User: The target is the molybdopterin synthase sulfur carrier subunit from Chloroflexota: MKVTVKTFAALRDIIGSANVEIDVSSDATVREVLIAVNEIYPKMDKIASQIMIAVNMEYVDLDHAVHQNDEVALIPPVSGGSK

The starting binder is this nanobody: QVQLVESGGGPVEAGGSLRLSCAASGRNFDNALMAWFRQAPGKEREFLSVLNWNNGISSIADSVKGRFTMSRDPAKITVYLQMNGLKPEDTAVYYCAARPRGPYRPLRTPGNYDDWGQGTQVTVSS

Backbone model:
């Protein structure tokens, strides 16, 4: 299934892309999406545990299920890197 | 290329626990993905879990969520599969797999992993 990943603000500058589409399994969670995006953007290795994640504009944890055409937003840490 | 050696399999009673180990040796673990699969008799390989080596973030298949946990020890260059609450239907050969950094490929497909261990048998008796 297809999931769109969006990056914002300073995170977009760090990893160099605003949007990417990925194919994940039908029973995937945000964890699988984060691992997939991290493979594409290796600079995420150091910050992956610190980012916040929203699915369709709602903050979620890594165990949240994802569905076809969901938009997953990667949001930089609130302190130090969010601006 | 990565060499993978699984251990920790064996017979276990239903409800018991096992910890499988996969010792890795070789080069270039930057952005490496490590995974566990299993294959029961007469079935295709089933995805269980995947872990990003660099940051330790892992994902677990729904079928074993809450019972199985994947982890790593960077000092020993080893990944683990902790299996609790084992059932007879968990009987299978368990495989460790790895793939190097490259273009994104679906994480749950066995054909997308380049390196495989020999497998370790887990047999759960009732």
């Amino acid at each position: 299934m297809k999931v769109t990943v969006k990056t914002f603000a300073a995170l977009r500058d760090i990893i160099g892309s605003a949007n990417v589409e990925i194919d994940v399994s039908s029973d995937a969670t945000v964890r699988e999406v984060l691992i997939a995006v991290n493979e594409i953007y290796p600079k995420m290795d150091k910050i992956a545990s610190q980012i916040m994640i929203a699915v369709n504009m709602e903050y979620v944890d890594l165990d949240h299920a994802v569905h076809q055409n969901d938009e997953v937003a990667l949001i930089p840490p609130v302190s130090g890197g969010s601006k | 290329q990565v060499q993978l050696v699984e251990s920790g399999g064996g017979p276990v009673e239903a409800g018991g626990s096992l910890r499988l180990s996969c010792a890795a040796s070789g080069r270039n673990f930057d952005n490496a993905l490590m995974a566990w699969f299993r294959q029961a008799p007469g079935k295709e390989r089933e995805f269980l879990s995947v872990l990003n080596w660099n940051n330790g973030i892992s994902s677990i298949a729904d079928s074993v969520k809450g019972r199985f946990t994947m982890s790593r020890d960077p000092a020993k260059i080893t990944v683990y599969l902790q299996m609790n609450g084992l059932k007879p239907e968990d009987t299978a050969v368990y495989y460790c797999a790895a793939r190097p950094r490259g273009p994104y490929r679906p994480l749950r497909t066995p054909g997308n992993y380049d390196d495989w261990g020999q497998g370790t048998q887990v047999t759960v008796s009732s």

Where does it sit?

Advisor: It lies against a helical face of the target that includes R31, E32, I35, A36, N38, E39, I40, D45 and A48, and reaches the neighbouring strand and loop around D23, S25 and D27. The site is acidic, with a hydrophobic patch in the middle. Numbering is sequential along each chain, with no antibody scheme, and all substitutions are in the nanobody. The structures and effects described here come from a prediction model, and real binding may differ.

User: Does N31R+S58L strengthen binding?

Advisor: No, predicted binding gets much weaker. N31 in CDR1 only grazes the target's E39 and D45, and S58 in CDR2 its R31 and I35. Both replacements are larger and may crowd the interface, but the mutant has no reliable pose to show this. The starting sequence remains the working design.

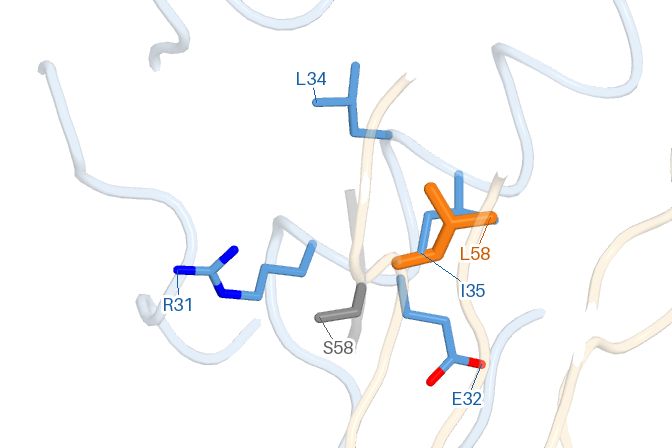
S58L on the earlier design's pose near target R31, E32 and I35, with old side chains gray, new ones orange and target residues blue. The close-ups each come from a single predicted structure, whose polar contacts are dashed; the text follows the consensus of the predictions, so the two can differ.

User: How would you characterise N52S+R101G?

Advisor: Binding is predicted to be severely impaired, and the model cannot place the mutant with confidence. N52 in CDR2 lies lightly against the target's N38 and D45, while R101 in CDR3 rests on its P42. Glycine removes that side chain and may loosen the loop, though either substitution could be responsible. Neither is kept.

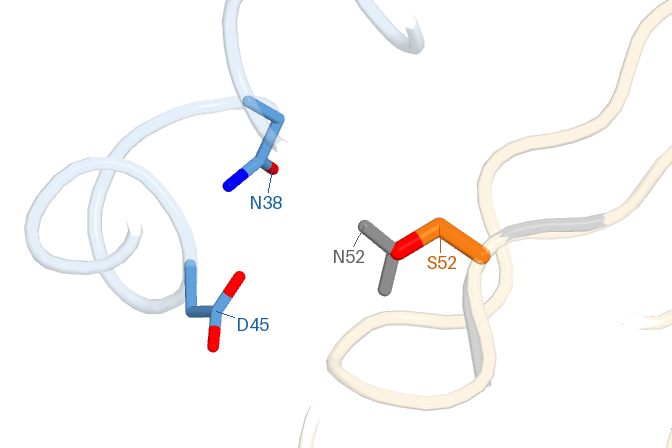
N52S on the earlier design's pose, near target N38 and D45.

User: Is L33I+S58P harmful or helpful?

Advisor: Very harmful, by the prediction, with no dependable pose. L33 in CDR1 sits against the target's I35 and E39, and isoleucine branches closer to the backbone, which may spoil that fit. Proline at 58 also removes a backbone hydrogen-bond donor from CDR2. The working design stays.

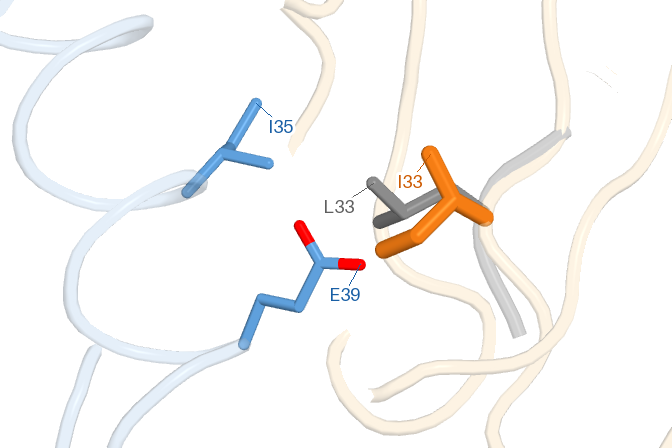
L33I on the earlier design's pose, near target I35 and E39.

User: What is the verdict on P106N: tighter, looser or the same?

Advisor: Tighter, in the model. P106 in CDR3 has no lasting contact, and asparagine just brushes the target's D23, V24 and S25. So light a touch explains little; freeing the backbone from proline may help the loop settle. This mutant becomes the working design.

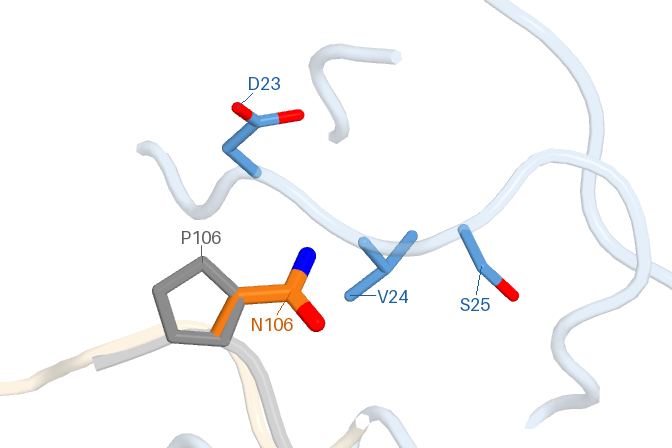
P106N beside target D23, V24 and S25.

User: True or false: with L33M+G102S, the nanobody binds less well than the working design.

Advisor: False; it is predicted to bind better. Methionine keeps leucine's contact with the target's E39, and position 102 in CDR3 goes from skimming E39 to making a backbone hydrogen bond with it. The nanobody's P103 now meets target I40, and its D62 no longer lies near the like-charged target D27, although Y104 loses its hold on target D23. The credit cannot be divided, and both substitutions are carried forward.

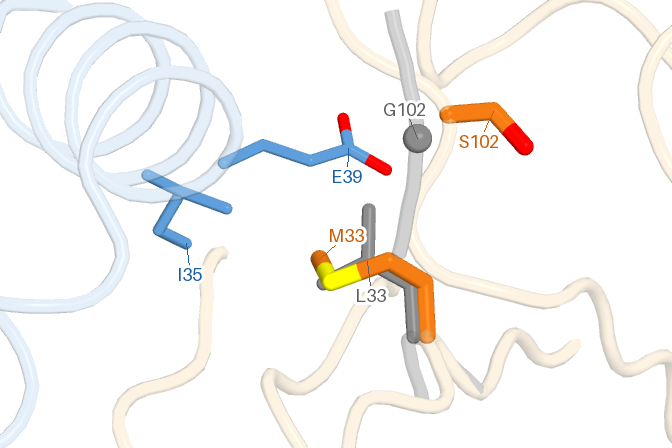
L33M+G102S with target I35 and E39.

User: Does R105Q+R108K retain, exceed or fall short of the working design's binding?

Advisor: It falls short in the prediction. Position 105 in CDR3 hardly reaches the target's E39 with either side chain. Lysine at 108 keeps arginine's salt bridges to target D27 and E32 and hydrogen-bonds to S25, but the nanobody's S59 and L107 lose contact with target E32 and A36, respectively. That loss, or having one less positive charge near an acidic surface, may be the cost. Both arginines stay.

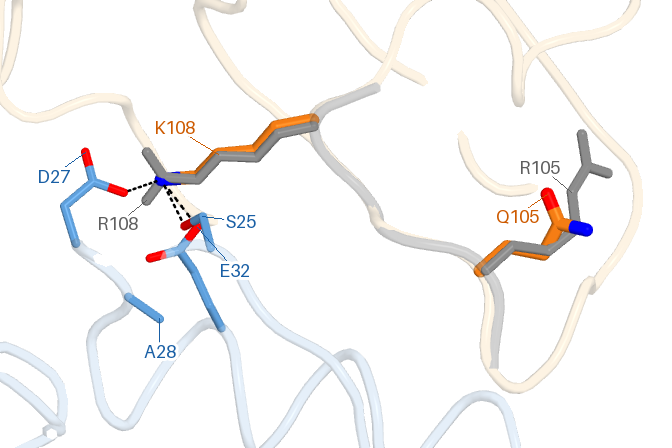
R105Q+R108K with target S25, D27, A28 and E32.

User: Does M33L+N106P make binding stronger?

Advisor: No, it is expected to be far weaker. With these two reversions, the nanobody docks differently. Position 33 leaves the target's E39 for its M52, and position 106 moves from target D23 and S25 to the fringe of target D61. This suggests that M33, N106 or both help hold the current orientation, and both remain.

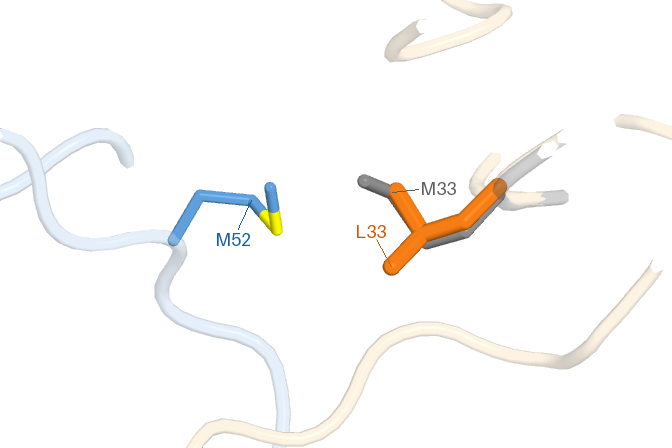
M33L near target M52, with the old binder laid onto the mutant's pose.

User: What is the binding outcome of V50L+P103V?

Advisor: Greatly impaired, according to the model, which finds no trustworthy pose. V50 in CDR2 is at the edge of the target's I35, and P103 in CDR3 rests on its E39 and I40. Leucine may be too large, or the loop may need proline's rigidity here. The pair is dropped.

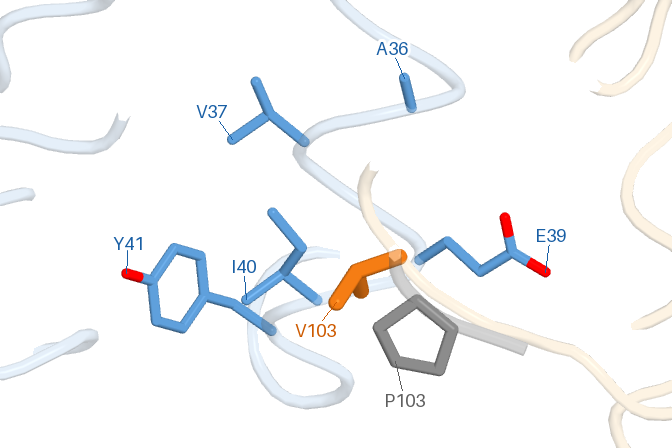
P103V on the earlier design's pose, near target A36, E39 and I40.

User: Is I57L+S59F+P100K+Y104N helpful or harmful?

Advisor: Helpful, the prediction suggests. In CDR2, leucine at 57 keeps contact with the target's I35 and A48 while losing S49, and phenylalanine at 59 adds target I35 to serine's contacts with R31 and E32. In CDR3, position 100 still only skims target E39, and 104 trades packing on target V20 and I40 for a hydrogen bond to the D23 backbone.

There are costs: R101 loses a hydrogen bond to the target's E39 backbone, P103 leaves target I40, and D62 is near target D27 again. Better cover of the hydrophobic patch is a plausible gain, but no substitution is isolated. All four enter the working design.

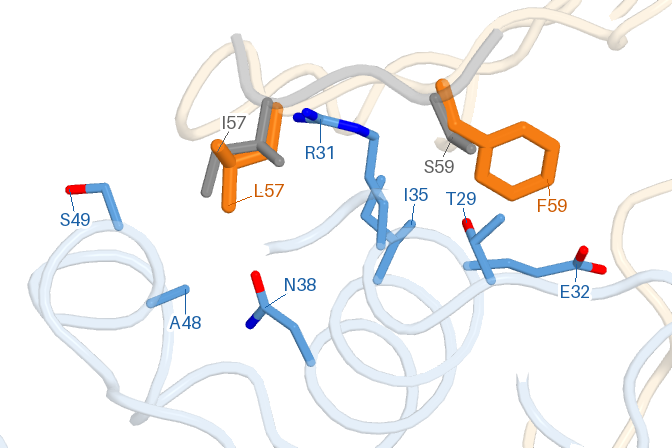
I57L+S59F with target R31, E32, I35, A48 and S49.

User: Tighter, looser or the same with F59N+R101D?

Advisor: Much looser, as modelled, and without a credible pose. Asparagine removes the ring lying over the target's R31, E32 and I35. R101 at this stage hydrogen-bonds to the target's N38 backbone, rests on its E39 and P42, and forms a salt bridge with its D45. Aspartate would probably be repelled there. Neither substitution is adopted.

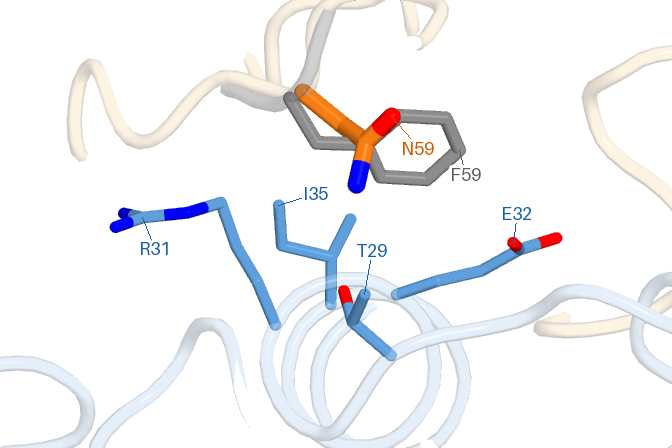
F59N on the earlier design's pose, near target R31, E32 and I35.

User: True or false: N55R+N106A binds less well than the working design.

Advisor: True, far less well by prediction, and its placement is uncertain. N55 in CDR2 hydrogen-bonds to the target's N38 and D45 backbone, a geometry that the much longer arginine may not reproduce. Alanine also removes the amide of N106 beside target D23, V24 and S25. Both asparagines stay.

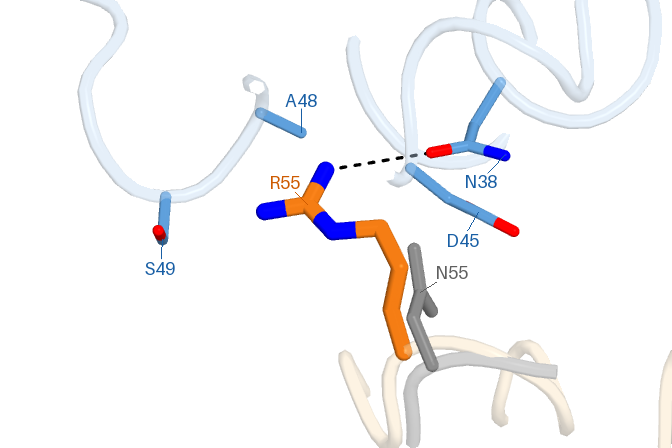
N55R with target N38, D45, A48 and S49.

User: Does R101W match, exceed or fall short of the working design?

Advisor: Its predicted binding falls far short, with no convincing pose. This substitution comes alone, so position 101 itself matters. Tryptophan is bulky and neutral and cannot form the salt bridge to the target's D45, which suggests a need for arginine's charge or flexible reach. R101 stays.

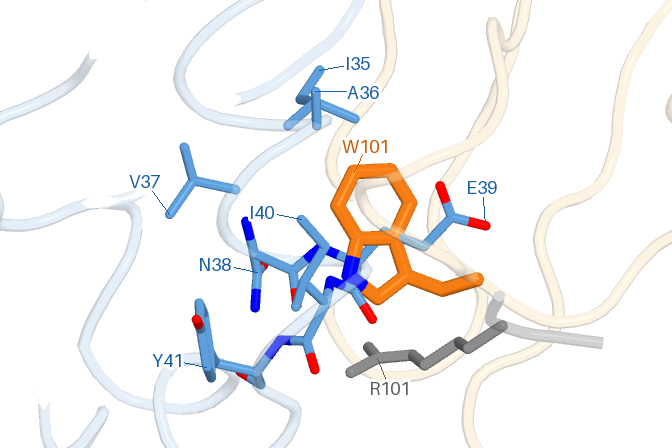
R101W on the earlier design's pose, near target N38, E39 and I40.

User: Does N55Y+R101H strengthen binding?

Advisor: No, computed binding weakens sharply, and no firm pose emerges. Tyrosine puts a large ring where a small amide bonds to the target's N38 and D45 backbone. Histidine is shorter than arginine and mostly uncharged, so probably a poor partner for target D45. The working design is unchanged.

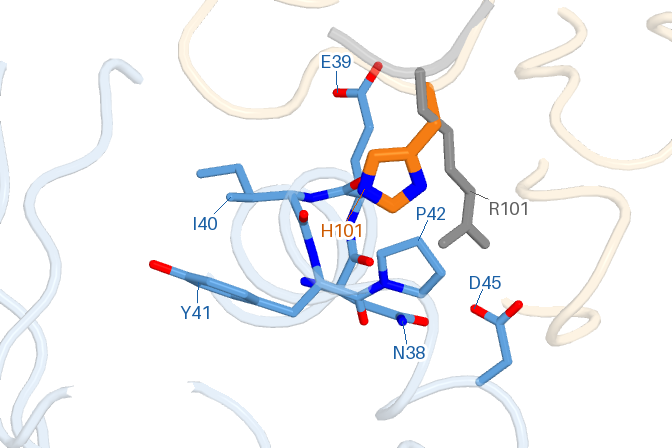
R101H on the earlier design's pose, near target N38, E39, P42 and D45.

User: How would you describe binding with N52S+N106F?

Advisor: Badly impaired, in the prediction. N52 now hydrogen-bonds to the target's N38, which the shorter serine scarcely reaches. Phenylalanine does settle against target D23 and V24, but the nearby N104 loses its bond to the target's D23 backbone. The added packing apparently does not make up for the lost hydrogen bonds, and the mutant is set aside.

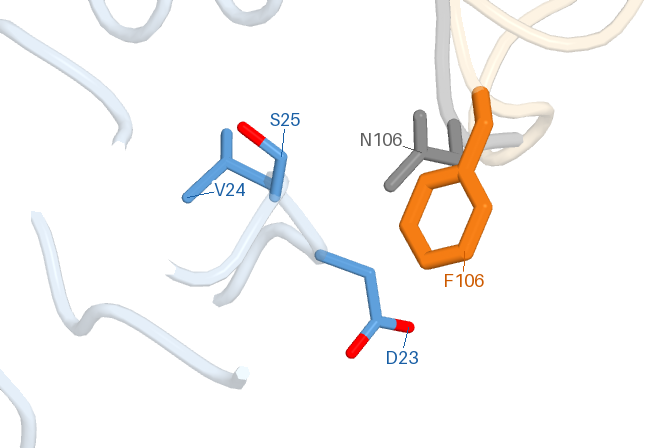
N106F beside target D23, V24 and S25.

User: Is L57P+L107V harmful or helpful?

Advisor: Strongly harmful, it appears from the model, which cannot settle on a pose. L57 covers the target's I35 and A48, and L107 in CDR3 covers its I35 and A36. Both replacements are shorter and may leave the patch exposed, while proline could also distort CDR2. The leucines are retained.

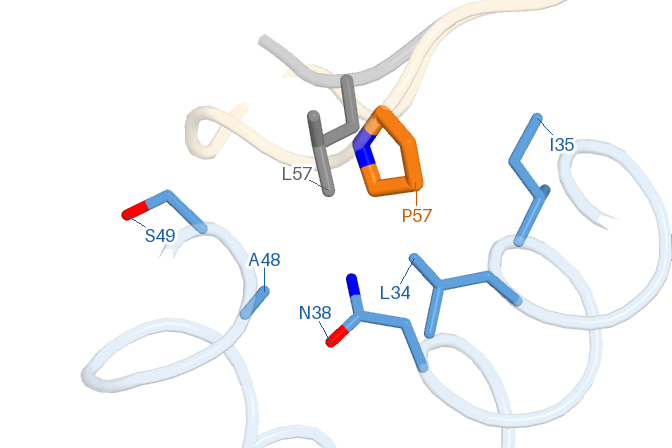
L57P on the earlier design's pose, near target I35, A48 and S49.

User: And the verdict on N52Q?

Advisor: Predicted binding is much looser. Glutamine still hydrogen-bonds to the target's N38, but its extra length seems to disturb the neighbours. N55 loses its bonds to target N38 and the D45 backbone, and N104 loses its bond to the target's D23 backbone. New bonds from N55 to target D45 and from R101 to the target's E39 backbone apparently do not compensate. The working design stands.

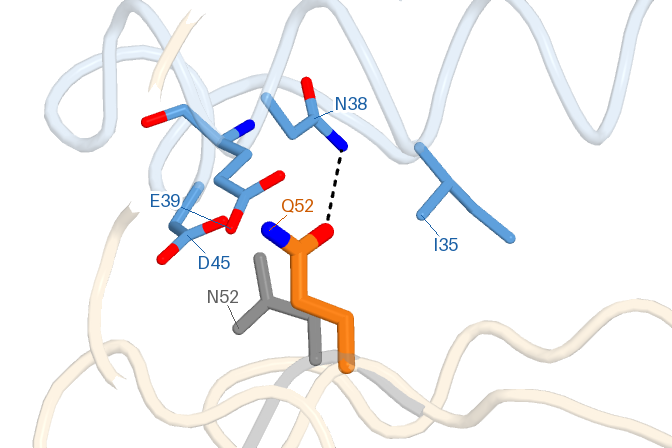
N52Q with target I35, N38, E39 and D45.

User: True or false: with N52R+N54V, the nanobody no longer binds as well as the working design.

Advisor: False; the model has it binding better. Position 52 exchanges its hydrogen bond to the target's N38 for packing there and a salt bridge to target D45. Its CDR2 neighbour, 54, switches from hydrogen-bonding with that aspartate to resting against it. P103 and N104 both gain contact with target I40, while R101 lets go of the target's N38, E39 and P42.

Arginine is even longer than glutamine, so length alone is not the obstacle at 52. Its charge may make the difference, though valine's share is unknown. Both are carried forward.

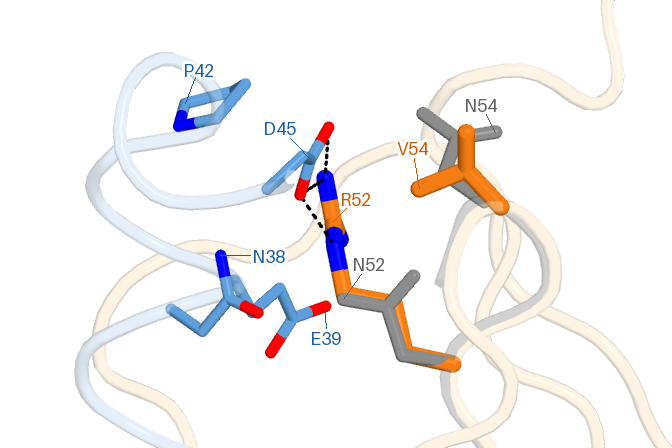
N52R+N54V with target N38, E39, P42 and D45.

User: Does N31L retain, exceed or fall short of the working design's binding?

Advisor: It is predicted to fall short. N31 only brushes the target's P42, and leucine finds no stable partner. M33 gains contact with target I35, and R101 gains hydrogen bonds to the target's E39 and I40 backbone, so the contacts do not explain the decline. N31 is kept.

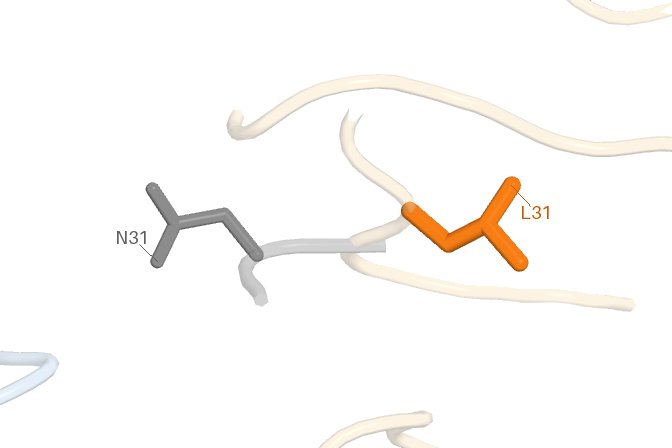
N31L, with the old binder laid onto the mutant's pose and no target residue close enough to draw.

User: Does R99T+R108K strengthen binding?

Advisor: No, expected binding is far weaker, with no reliable pose. Threonine removes the salt bridge from R99 in CDR3 to the target's E39. Lysine keeps the charge that R108 offers target D27 and E32, and it preserves those bridges in R105Q+R108K. That casts suspicion on R99T without proving it responsible. Neither is kept.

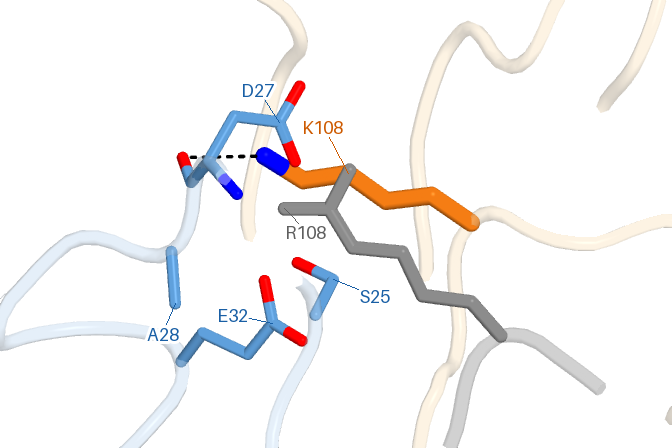
R108K with target S25, D27, A28 and E32.

User: Which design is best overall?

Advisor: The one carrying L33M+N52R+N54V+I57L+S59F+P100K+G102S+Y104N+P106N. It is predicted to bind far better than the start, and the model is confident in its interface.

Its sequence is: QVQLVESGGGPVEAGGSLRLSCAASGRNFDNAMMAWFRQAPGKEREFLSVLRWVNGLSFIADSVKGRFTMSRDPAKITVYLQMNGLKPEDTAVYYCAARKRSPNRNLRTPGNYDDWGQGTQVTVSS

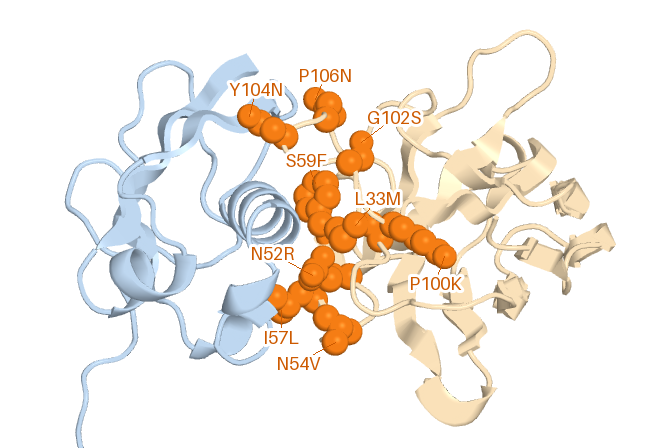
The whole final complex, with the target pale blue, the nanobody pale orange and side chains that differ from the start as orange spheres.

User: What does this target want from a binder?

Advisor: The predictions favor positive charges around a hydrophobic centre. The nanobody's R52 pairs with target D45, R99 with target E39, R108 with target D27 and E32, and framework K65 with target D63. In the centre, L57 and L107 cover the target's I35, A36 and A48, with F59 alongside on its R31 and E32. M33 rests on target E39, V54 on target D45 and P103 on target I40.

Small amides suit the edges. N55 bonds to the target's N38 and D45 backbone, N104 ends up bonding to the target's E21 backbone, and asparagine is favored over proline at 106.

The predictions argue against glutamine at 52, leucine at 31 and tryptophan at 101. Every mutant that replaces R101 fares much worse, although all precede R52 and the loss of several R101 contacts. More tentatively, since these changes come in pairs, avoid shortening the central leucines, enlarging 55, putting proline at 57 or 58, or giving up the arginines of CDR3.